Shaping a nanobody against an ArsR family regulator

A lone glutamate stood out among the mostly small or nonpolar residues of this site on an ArsR family transcriptional regulator from Pseudomonadota. The binder was a nanobody, numbered here sequentially along its chain. All structures and outcomes came from computer prediction, and none was confirmed by experiment.

Target sequence: MSYFDYHMEHVRLAVLRVLTEAPGYAGNDSVLASAIGALGLTVTRDQLRTQIAWLEEQNLITTVRPTPSLIVAKITERGCDVAKGVAVIPGVQRPSPGA

Starting nanobody: QVQLVESGGGPVEAGGSLRLSCAASGRDVEGYSIAWFRQAPGKEREFLSVLQLLFGRTSIADSVKGRFTMSRDPAKITVYLQMNGLKPEDTAVYYCAAIPFLFGSRYNVEKRVKDWGQGTQVTVSS

Modelled complex:
Amino acid sequence: MSYFDYHMEHVRLAVLRVLTEAPGYAGNDSVLASAIGALGLTVTRDQLRTQIAWLEEQNLITTVRPTPSLIVAKITERGCDVAKGVAVIPGVQRPSPGA
Amino acid sequence: QVQLVESGGGPVEAGGSLRLSCAASGRDVEGYSIAWFRQAPGKEREFLSVLQLLFGRTSIADSVKGRFTMSRDPAKITVYLQMNGLKPEDTAVYYCAAIPFLFGSRYNVEKRVKDWGQGTQVTVSS
């Protein structure tokens, strides 16, 4: 796997984990970008949106677009299990025990 | 990285109040948590409080709960530590600190600090 592939797998886990902390288990892509950036996970907005689409395809999140420029993601029960390490899915980094 | 500037320290009489400010700036600053610590001479640095900027969650150390509160300016990235009922034992240098997005846990908060402010001296006289 390339560094980019490992980096995106880390970003996917981080998105799920941030959503587990969010009010209503939902957050828009601007909120996610800020949280991911503060974790030191550098991505473009397009890269982040690609990972959001991937996560939705895996049924780990659902999304809506209230406007053309905004994506709101909500984590599913399966997504929460993956964020906690209760479930494992290829393409998402496993969470650390002490994180 | 996040730049932090503390202000509002100074001398105060026992029983008095002070409000410390921490102005934060930098890339992705909204995704950080901002914490307050203090360090008295000859003592280890002590965690006081943390505020998660994105979702507004706060945590206050038991040692100061009821006397200290944390808040934020909704218009800018400035967090406050309101300190009431000050005692001589509250004399210390107070630091704000930037922590990556904090996931629910409070263990080892100091080890997660990415950036520290310069510190502001609080001196409580009897």
């Amino acid at each position: 796997m390339s560094y980019f592939d490992y980096h995106m797998e880390h970003v996917r886990l981080a998105v799920l984990r941030v959503l587990t902390e969010a009010p209503g288990y939902a957050g828009n892509d601007s909120v996610l970008a800020s949280a991911i950036g503060a974790l030191g996970l550098t991505v473009t907005r397009d890269q982040l949106r690609t990972q959001i689409a991937w996560l939705e395809e895996q049924n780990l999140i659902t999304t809506v677009r209230p406007t053309p420029s905004l994506i709101v993601a909500k984590i599913t029960e399966r997504g929460c299990d993956v964020a906690k390490g209760v479930a494992v899915i290829p393409g998402v980094q496993r969470p650390s025990p002490g994180a | 990285q996040v730049q932090l500037v503390e202000s509002g320290g100074g001398p105060v009489e026992a029983g008095g109040s002070l409000r410390l400010s921490c102005a934060a700036s930098g890339r992705d600053v909204e995704g950080y948590s901002i914490a307050w610590f203090r360090q008295a001479p000859g003592k280890e640095r002590e965690f006081l409080s943390v505020l998660q900027l994105l979702f507004g969650r706060t945590s206050i150390a038991d040692s100061v709960k009821g006397r200290f509160t944390m808040s934020r300016d909704p218009a800018k990235i400035t967090v406050y530590l309101q300190m009431n009922g000050l005692k001589p034992e509250d004399t210390a240098v107070y630091y704000c600190a930037a922590i990556p997005f904090l996931f629910g846990s409070r263990y080892n908060v100091e080890k997660r600090v990415k950036d520290w402010g310069q510190g502001t001296q609080v001196t409580v006289s009897s």

The glutamate, E21, lay on a target helix with A14, R17 and V18, just before a loop bearing A22 and P23. A second helical stretch ran from V31 to L39. The nanobody met this surface with its three binding loops, CDR1, CDR2 and CDR3. All mutations were in the nanobody, and each trial was compared with the baseline, the best design up to that point.

Trial 1 made L54Y and R57M in CDR2. L54 had rested on the target's V31 and A35, while R57 had formed a salt bridge with E21 and a hydrogen bond to its backbone. The variant was predicted to bind worse. Y54 only grazed V31, and M57 lay against P23. Methionine cannot replace arginine's polar bonds, which may explain part of the loss.

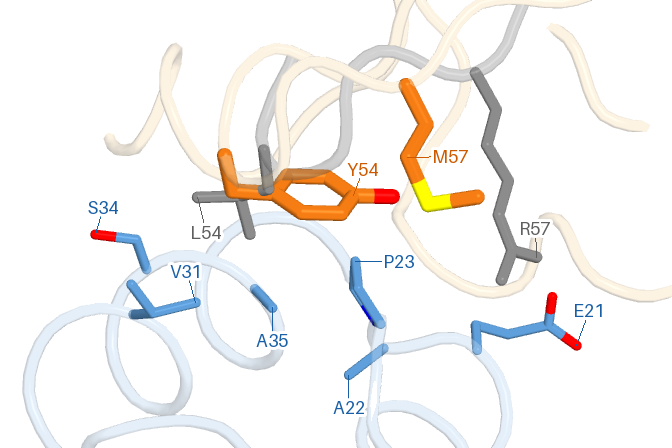
R57M and L54Y near target E21, P23, V31 and A35, with old side chains gray, new ones orange and target residues blue. Dashes in these pictures mark polar contacts in a single prediction; the text counts only contacts that most of the models share.

Trial 2 combined R27V and Y32L in CDR1 with F101E in CDR3. R27 had no steady partner, Y32 touched the target's A38, and F101 covered V18, E21, A35 and L39. The calculation strongly disfavored the set and gave no reliable pose. A carboxylate on nonpolar surface beside E21 was a plausible liability.

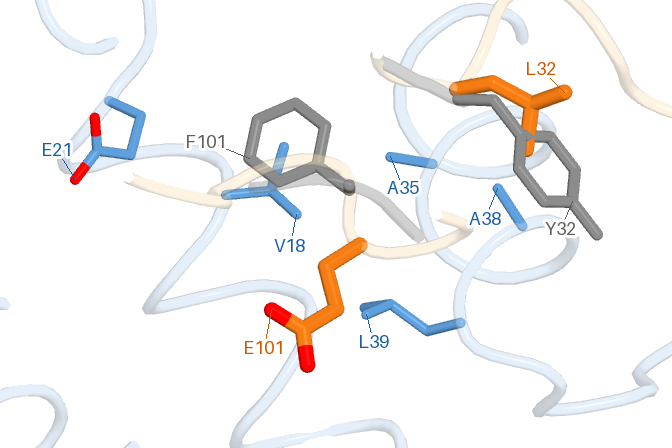
F101E and Y32L, laid onto the earlier design's pose, with target V18, E21, A35, A38 and L39.

Trial 3 changed CDR3 through P100W, F103Q and R112Y. P100 had touched the target's L39, F103 had covered R17, V18 and L39, and R112 had no regular contact. These mutations were expected to hurt badly, and the binder's placement became uncertain. Tryptophan may have reshaped the loop, or glutamine may have suited the nonpolar patch poorly.

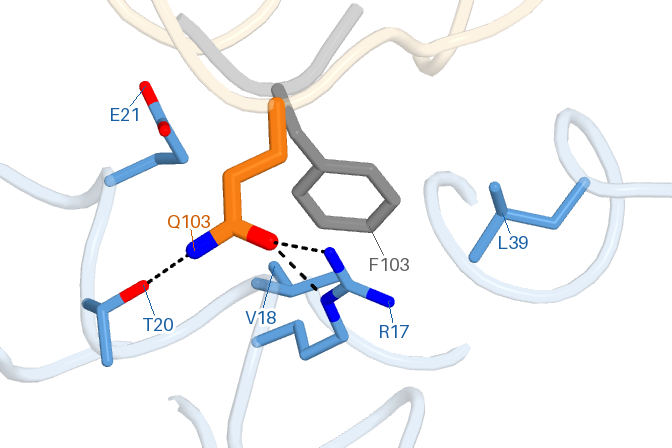
F103Q beside target R17, V18 and L39.

Trial 4 paired G31H in CDR1 with R112Q. The binder's G31 had skimmed the target's S34, A35 and A38, while R112 made no steady contact. The pair was predicted to destabilize the complex greatly, leaving no dependable pose. A glycine so near a helix may have had little room for a side chain.

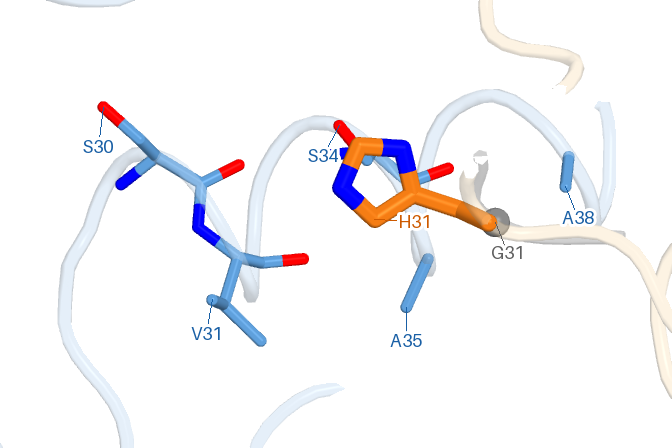
G31H, laid onto the earlier design's pose, near target S34, A35 and A38.

Trial 5 introduced S33A in CDR1 and V109L and K111R in CDR3, all at positions without steady target contact. The modelled interface improved, and this design became the baseline. The new residues also stayed clear of the target, and the binder's R57 kept only its salt bridge to E21. The contacts did not explain the gain.

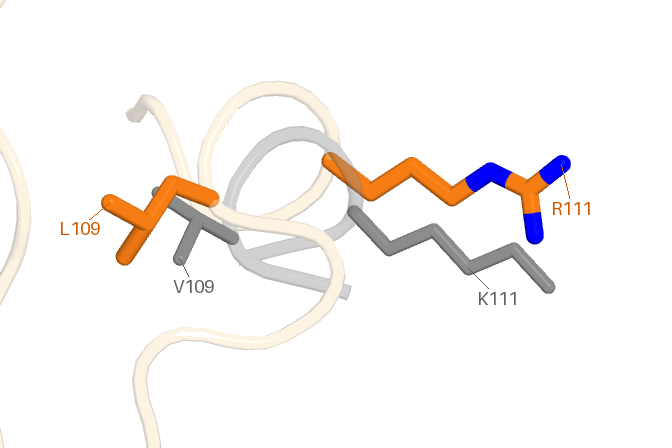
K111R and V109L, with no target residue close enough to be drawn.

Trial 6 brought together G31K, L54I and F101L. G31 and L54 had lain along the target helix around S34 and A35, and F101 had spanned V18, E21, A35 and L39. Predicted binding was far worse, with no trustworthy pose. Crowding at binder position 31 would fit both this result and trial 4, although neither isolated it.

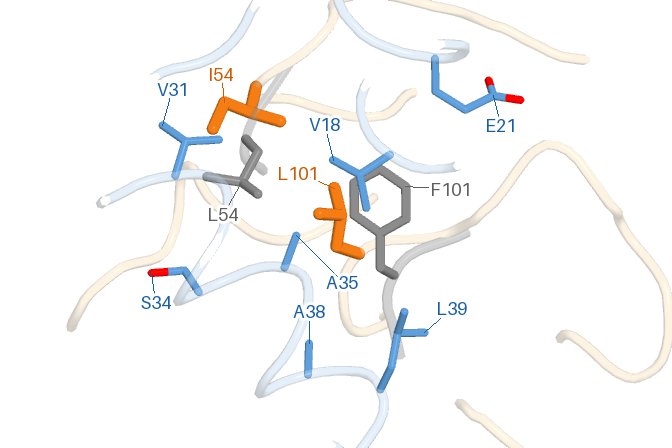
F101L and L54I with target V18, E21, V31, A35 and L39.

Trial 7 made G104L and K114R in CDR3. The backbone of G104 had hydrogen-bonded to the target's E21, and K114 had no lasting partner. The pair was predicted to stabilize the complex and was carried into the baseline. L104 made no steady contact, but R114 bonded to the backbone of A38. Elsewhere, the binder's P100 gained contact with A38 and L102 with A14, while F55 left E21 and F101 left A35. R57 traded its salt bridge for a bond to the E21 backbone. The benefit may have come from arginine's reach or from the resettled loops.

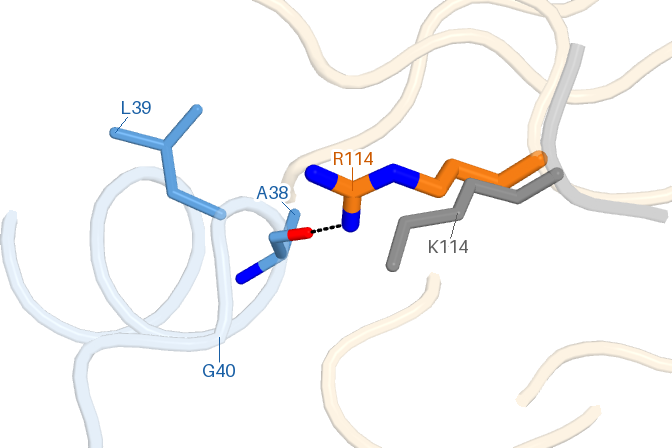
K114R near target A38, L39 and G40.

Trial 8 tested R57L with F101Y. R57 had bonded to the backbone of the target's E21, and F101 had rested on V18 and E21. The modelled interface deteriorated sharply. Y101 kept those contacts and added its own bond to the E21 backbone, whereas L57 merely brushed P23. Either losing the arginine or accommodating the hydroxyl apparently outweighed the new bond.

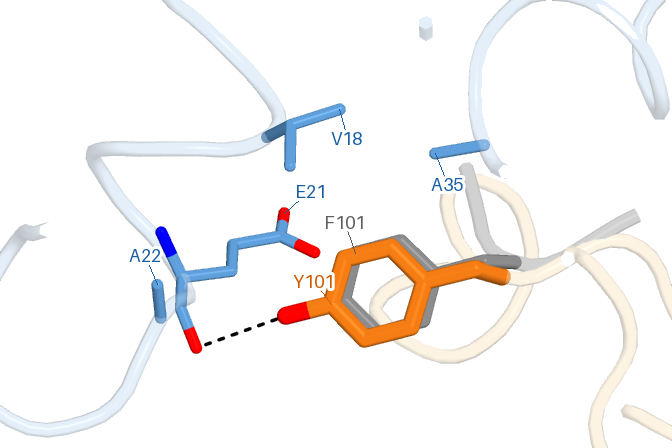
F101Y beside target V18, E21, A22 and A35.

Trial 9 made Y32G and R57G, removing side chains that had reached the target's A38 and E21 backbone, respectively. This was expected to hurt greatly, and no reliable pose emerged. Glycine probably cost both loops contact and made them more flexible.

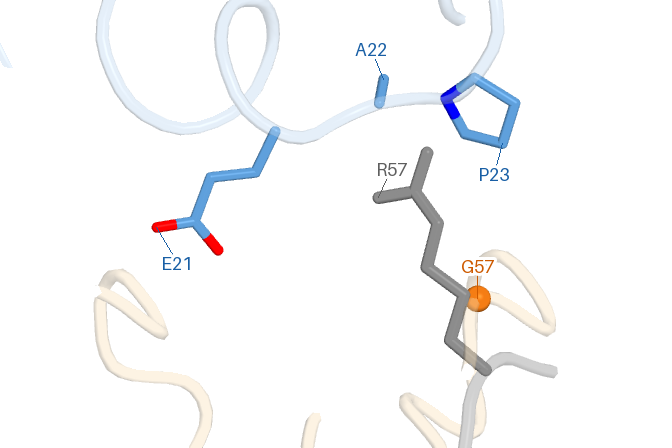
R57G near target E21, A22 and P23.

Trial 10 combined E30P in CDR1 with F55D and R57Q. E30 had grazed the target's S34, F55 had covered A22, P23 and V31, and R57 had held the E21 backbone. The variant was heavily disfavored by the calculation. P30 still grazed S34, but D55 only skimmed P23, Q57 had no steady partner, and the binder's L102 left A14. Aspartate was probably a poor cover for this nonpolar patch.

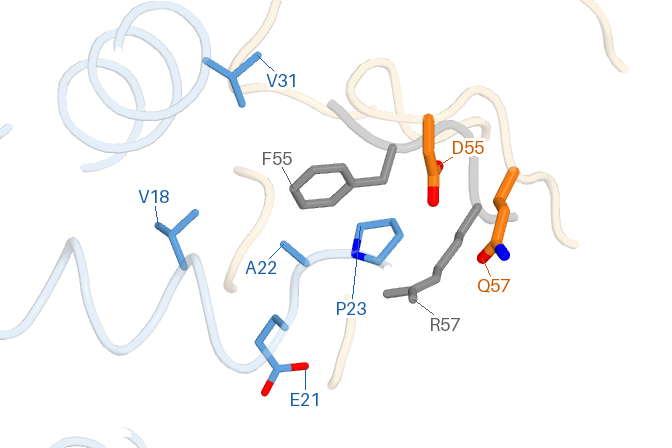
F55D and R57Q with target E21, A22, P23 and V31.

Trial 11 paired F101H with R114T. F101 had lain on the target's V18 and E21, and R114 had bonded to the A38 backbone. Predicted binding was about the same, so the baseline stood. H101 hydrogen-bonded to E21, T114 made no steady contact, and the binder's F55 gained V18 and E21. Either the R114 bond mattered little or the new contacts offset its loss.

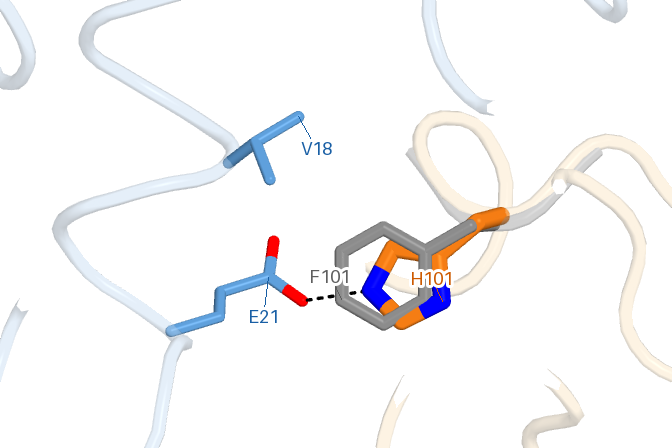
F101H beside target V18 and E21.

Trial 12 changed CDR1 through D28L and E30S. D28 had touched the target's G37, and E30 had just reached S34. The pair was predicted to destabilize the complex. L28 still met G37, and S30 gained a hydrogen bond to S34, so the contacts offered no clear explanation.

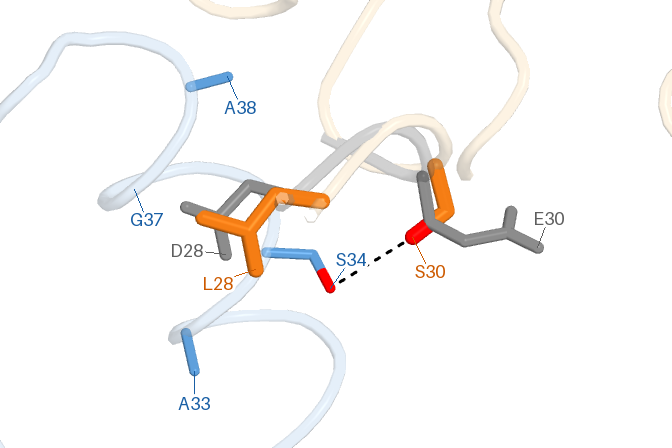
D28L and E30S with target S34, G37 and A38.

Trial 13 introduced Y32F, R57Y and R114M. Y32 had leaned on the target's A38, while R57 and R114 had bonded to the backbone at E21 and A38, respectively. The design was predicted to bind much worse. F32 and Y57 preserved the old contacts, but M114 hardly reached A38. The binder's P100 lost A38 and L102 lost A14 and R17, although F55 and F101 gained packing. A shift of CDR3 may have been responsible, and a backbone bond from position 57 was not enough to offset the loss.

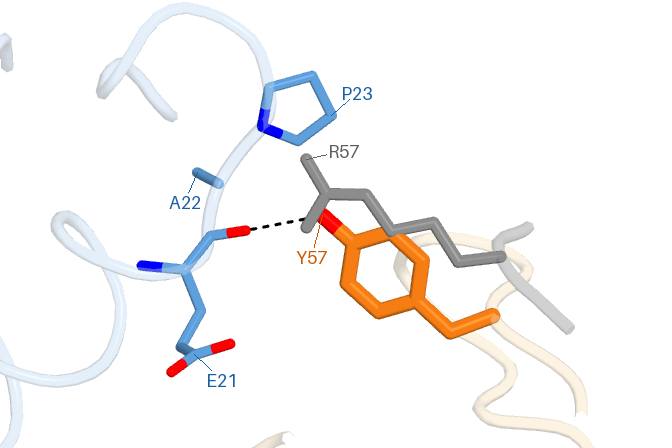
R57Y near target E21, A22 and P23.

Trial 14 made L54F and F55Y. Both old residues had touched the target's V31, and F55 had also covered A22 and P23. The modelled interface deteriorated greatly. F54 stayed on V31, but Y55 lost it, and the binder's R57 and L102 let go of the E21 backbone and A14, respectively. The added bulk may have displaced CDR2.

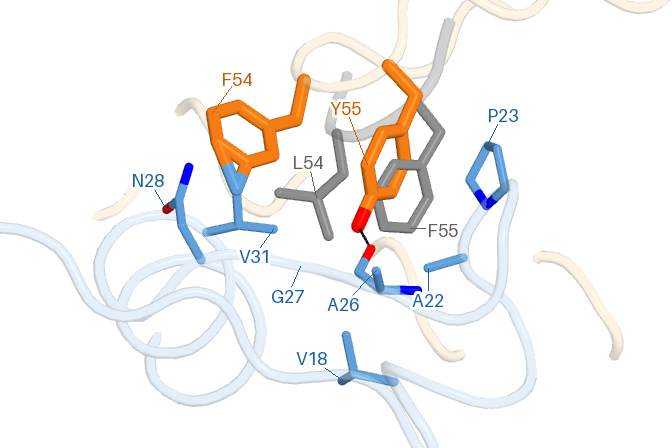
F55Y and L54F with target A22, P23 and V31.

Trial 15 combined Y32F, F101D and L102I. Y32 had touched the target's A38, F101 had met V18 and E21, and L102 had nestled among A14, R17, V18 and L39. The calculation disfavored this variant. It adopted a different pose, with F32 on V31, I102 on A22 and V31, and D101 bonded to N28. Repulsion between aspartate and E21 could have encouraged the move.

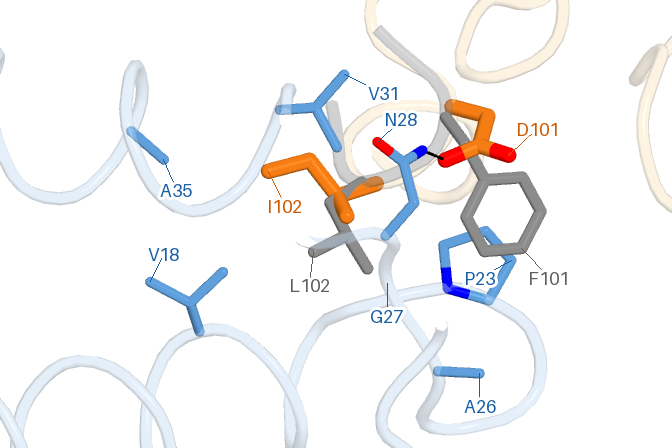
L102I and F101D, with the old binder laid onto the new pose, near target V18, N28 and V31.

Trial 16 paired Y32F with L102V, at residues that had touched the target's A38 and its A14, R17, V18 and L39 patch, respectively. The change was expected to hurt severely. F32 kept A38, while V102 held V18 and L39 but lost A14 and R17. Valine was probably too short, though the missing tyrosine hydroxyl could also have mattered.

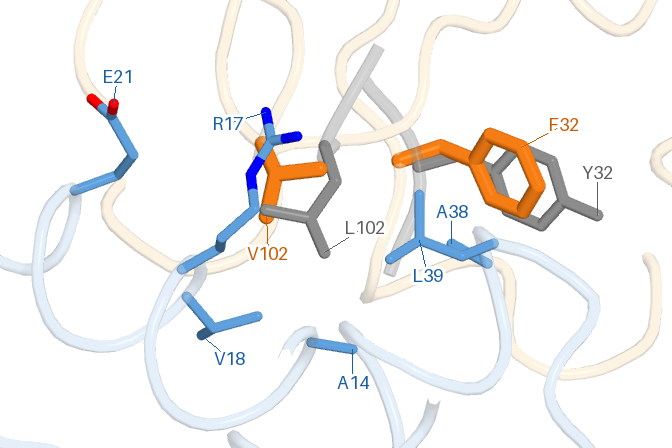
L102V and Y32F with target A14, R17, V18, A38 and L39.

Trial 17 made F55Y together with S105G and R111K in CDR3. F55 had covered the target's A22, P23 and V31, S105 had brushed A99, and R111 had no steady partner. The set was predicted to destabilize the complex markedly. G105 and K111 made no lasting contact. As in trial 14, Y55 left V31, R57 lost its backbone bond and L102 left A14. This repetition suggested that the hydroxyl fitted poorly.

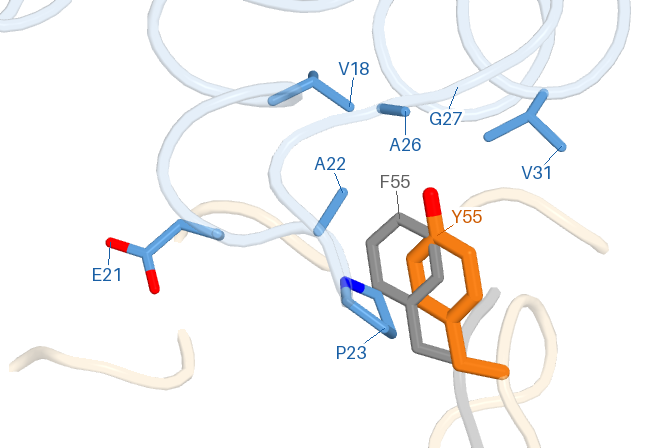
F55Y beside target A22, P23 and V31.

Trial 18 tested Q52E in CDR2 with F103L. Q52 had no regular target contact, and F103 by then rested on L39. The variant was predicted to bind better and became the baseline. E52 remained without a partner, and L103 kept L39. Leucine may have fitted more comfortably, but the contacts did not explain the gain.

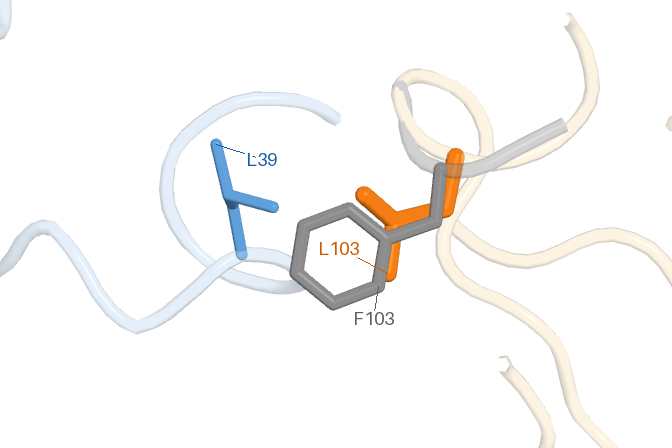
F103L beside target L39.

That design was the best overall, carrying S33A, Q52E, F103L, G104L, V109L, K111R and K114R. It had a confidently modelled interface and was predicted to bind far better than the starting nanobody.

Final nanobody: QVQLVESGGGPVEAGGSLRLSCAASGRDVEGYAIAWFRQAPGKEREFLSVLELLFGRTSIADSVKGRFTMSRDPAKITVYLQMNGLKPEDTAVYYCAAIPFLLLSRYNLERRVRDWGQGTQVTVSS

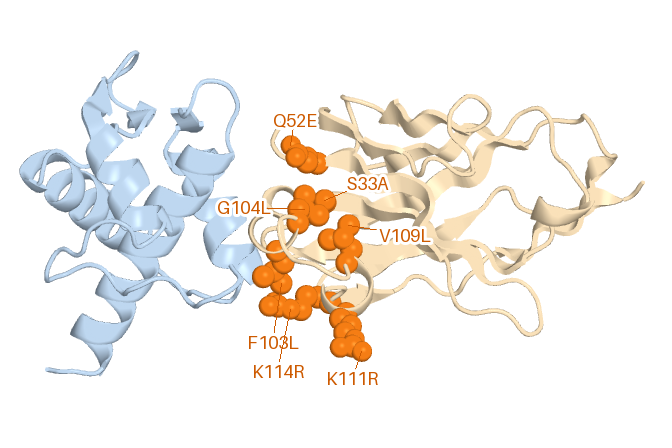
The final complex, with the target pale blue, the binder pale orange and side chains that differ from the start as orange spheres.

Since mutations always came in groups, preferences at single positions remained inferences. Overall, the predictions favored close nonpolar packing, supported by hydrogen bonds to the target's backbone. In CDR3, the binder's L102 filled the target's A14, R17, V18 and L39 patch and bonded to R17 through its backbone. Leucine at 103 covered L39, P100 met A38, and R106 touched A99. F101 lay on V18 and E21, where histidine also appeared tolerable. In CDR2, L54 and F55 covered the target's V31, A35, A22 and P23, and R57 held the E21 backbone. In CDR1, Y32 met A38 and D28 met G37. R114 added a possibly dispensable bond to the A38 backbone.

The predictions disfavored designs with a large side chain at binder position 31, an acid at 55 or 101, tyrosine at 55, a branched valine or isoleucine at 102, or any tested replacement of Y32 or R57. Although E21 was the site's most conspicuous residue, the favored design kept no salt bridge to it and relied mainly on the nonpolar surface around it.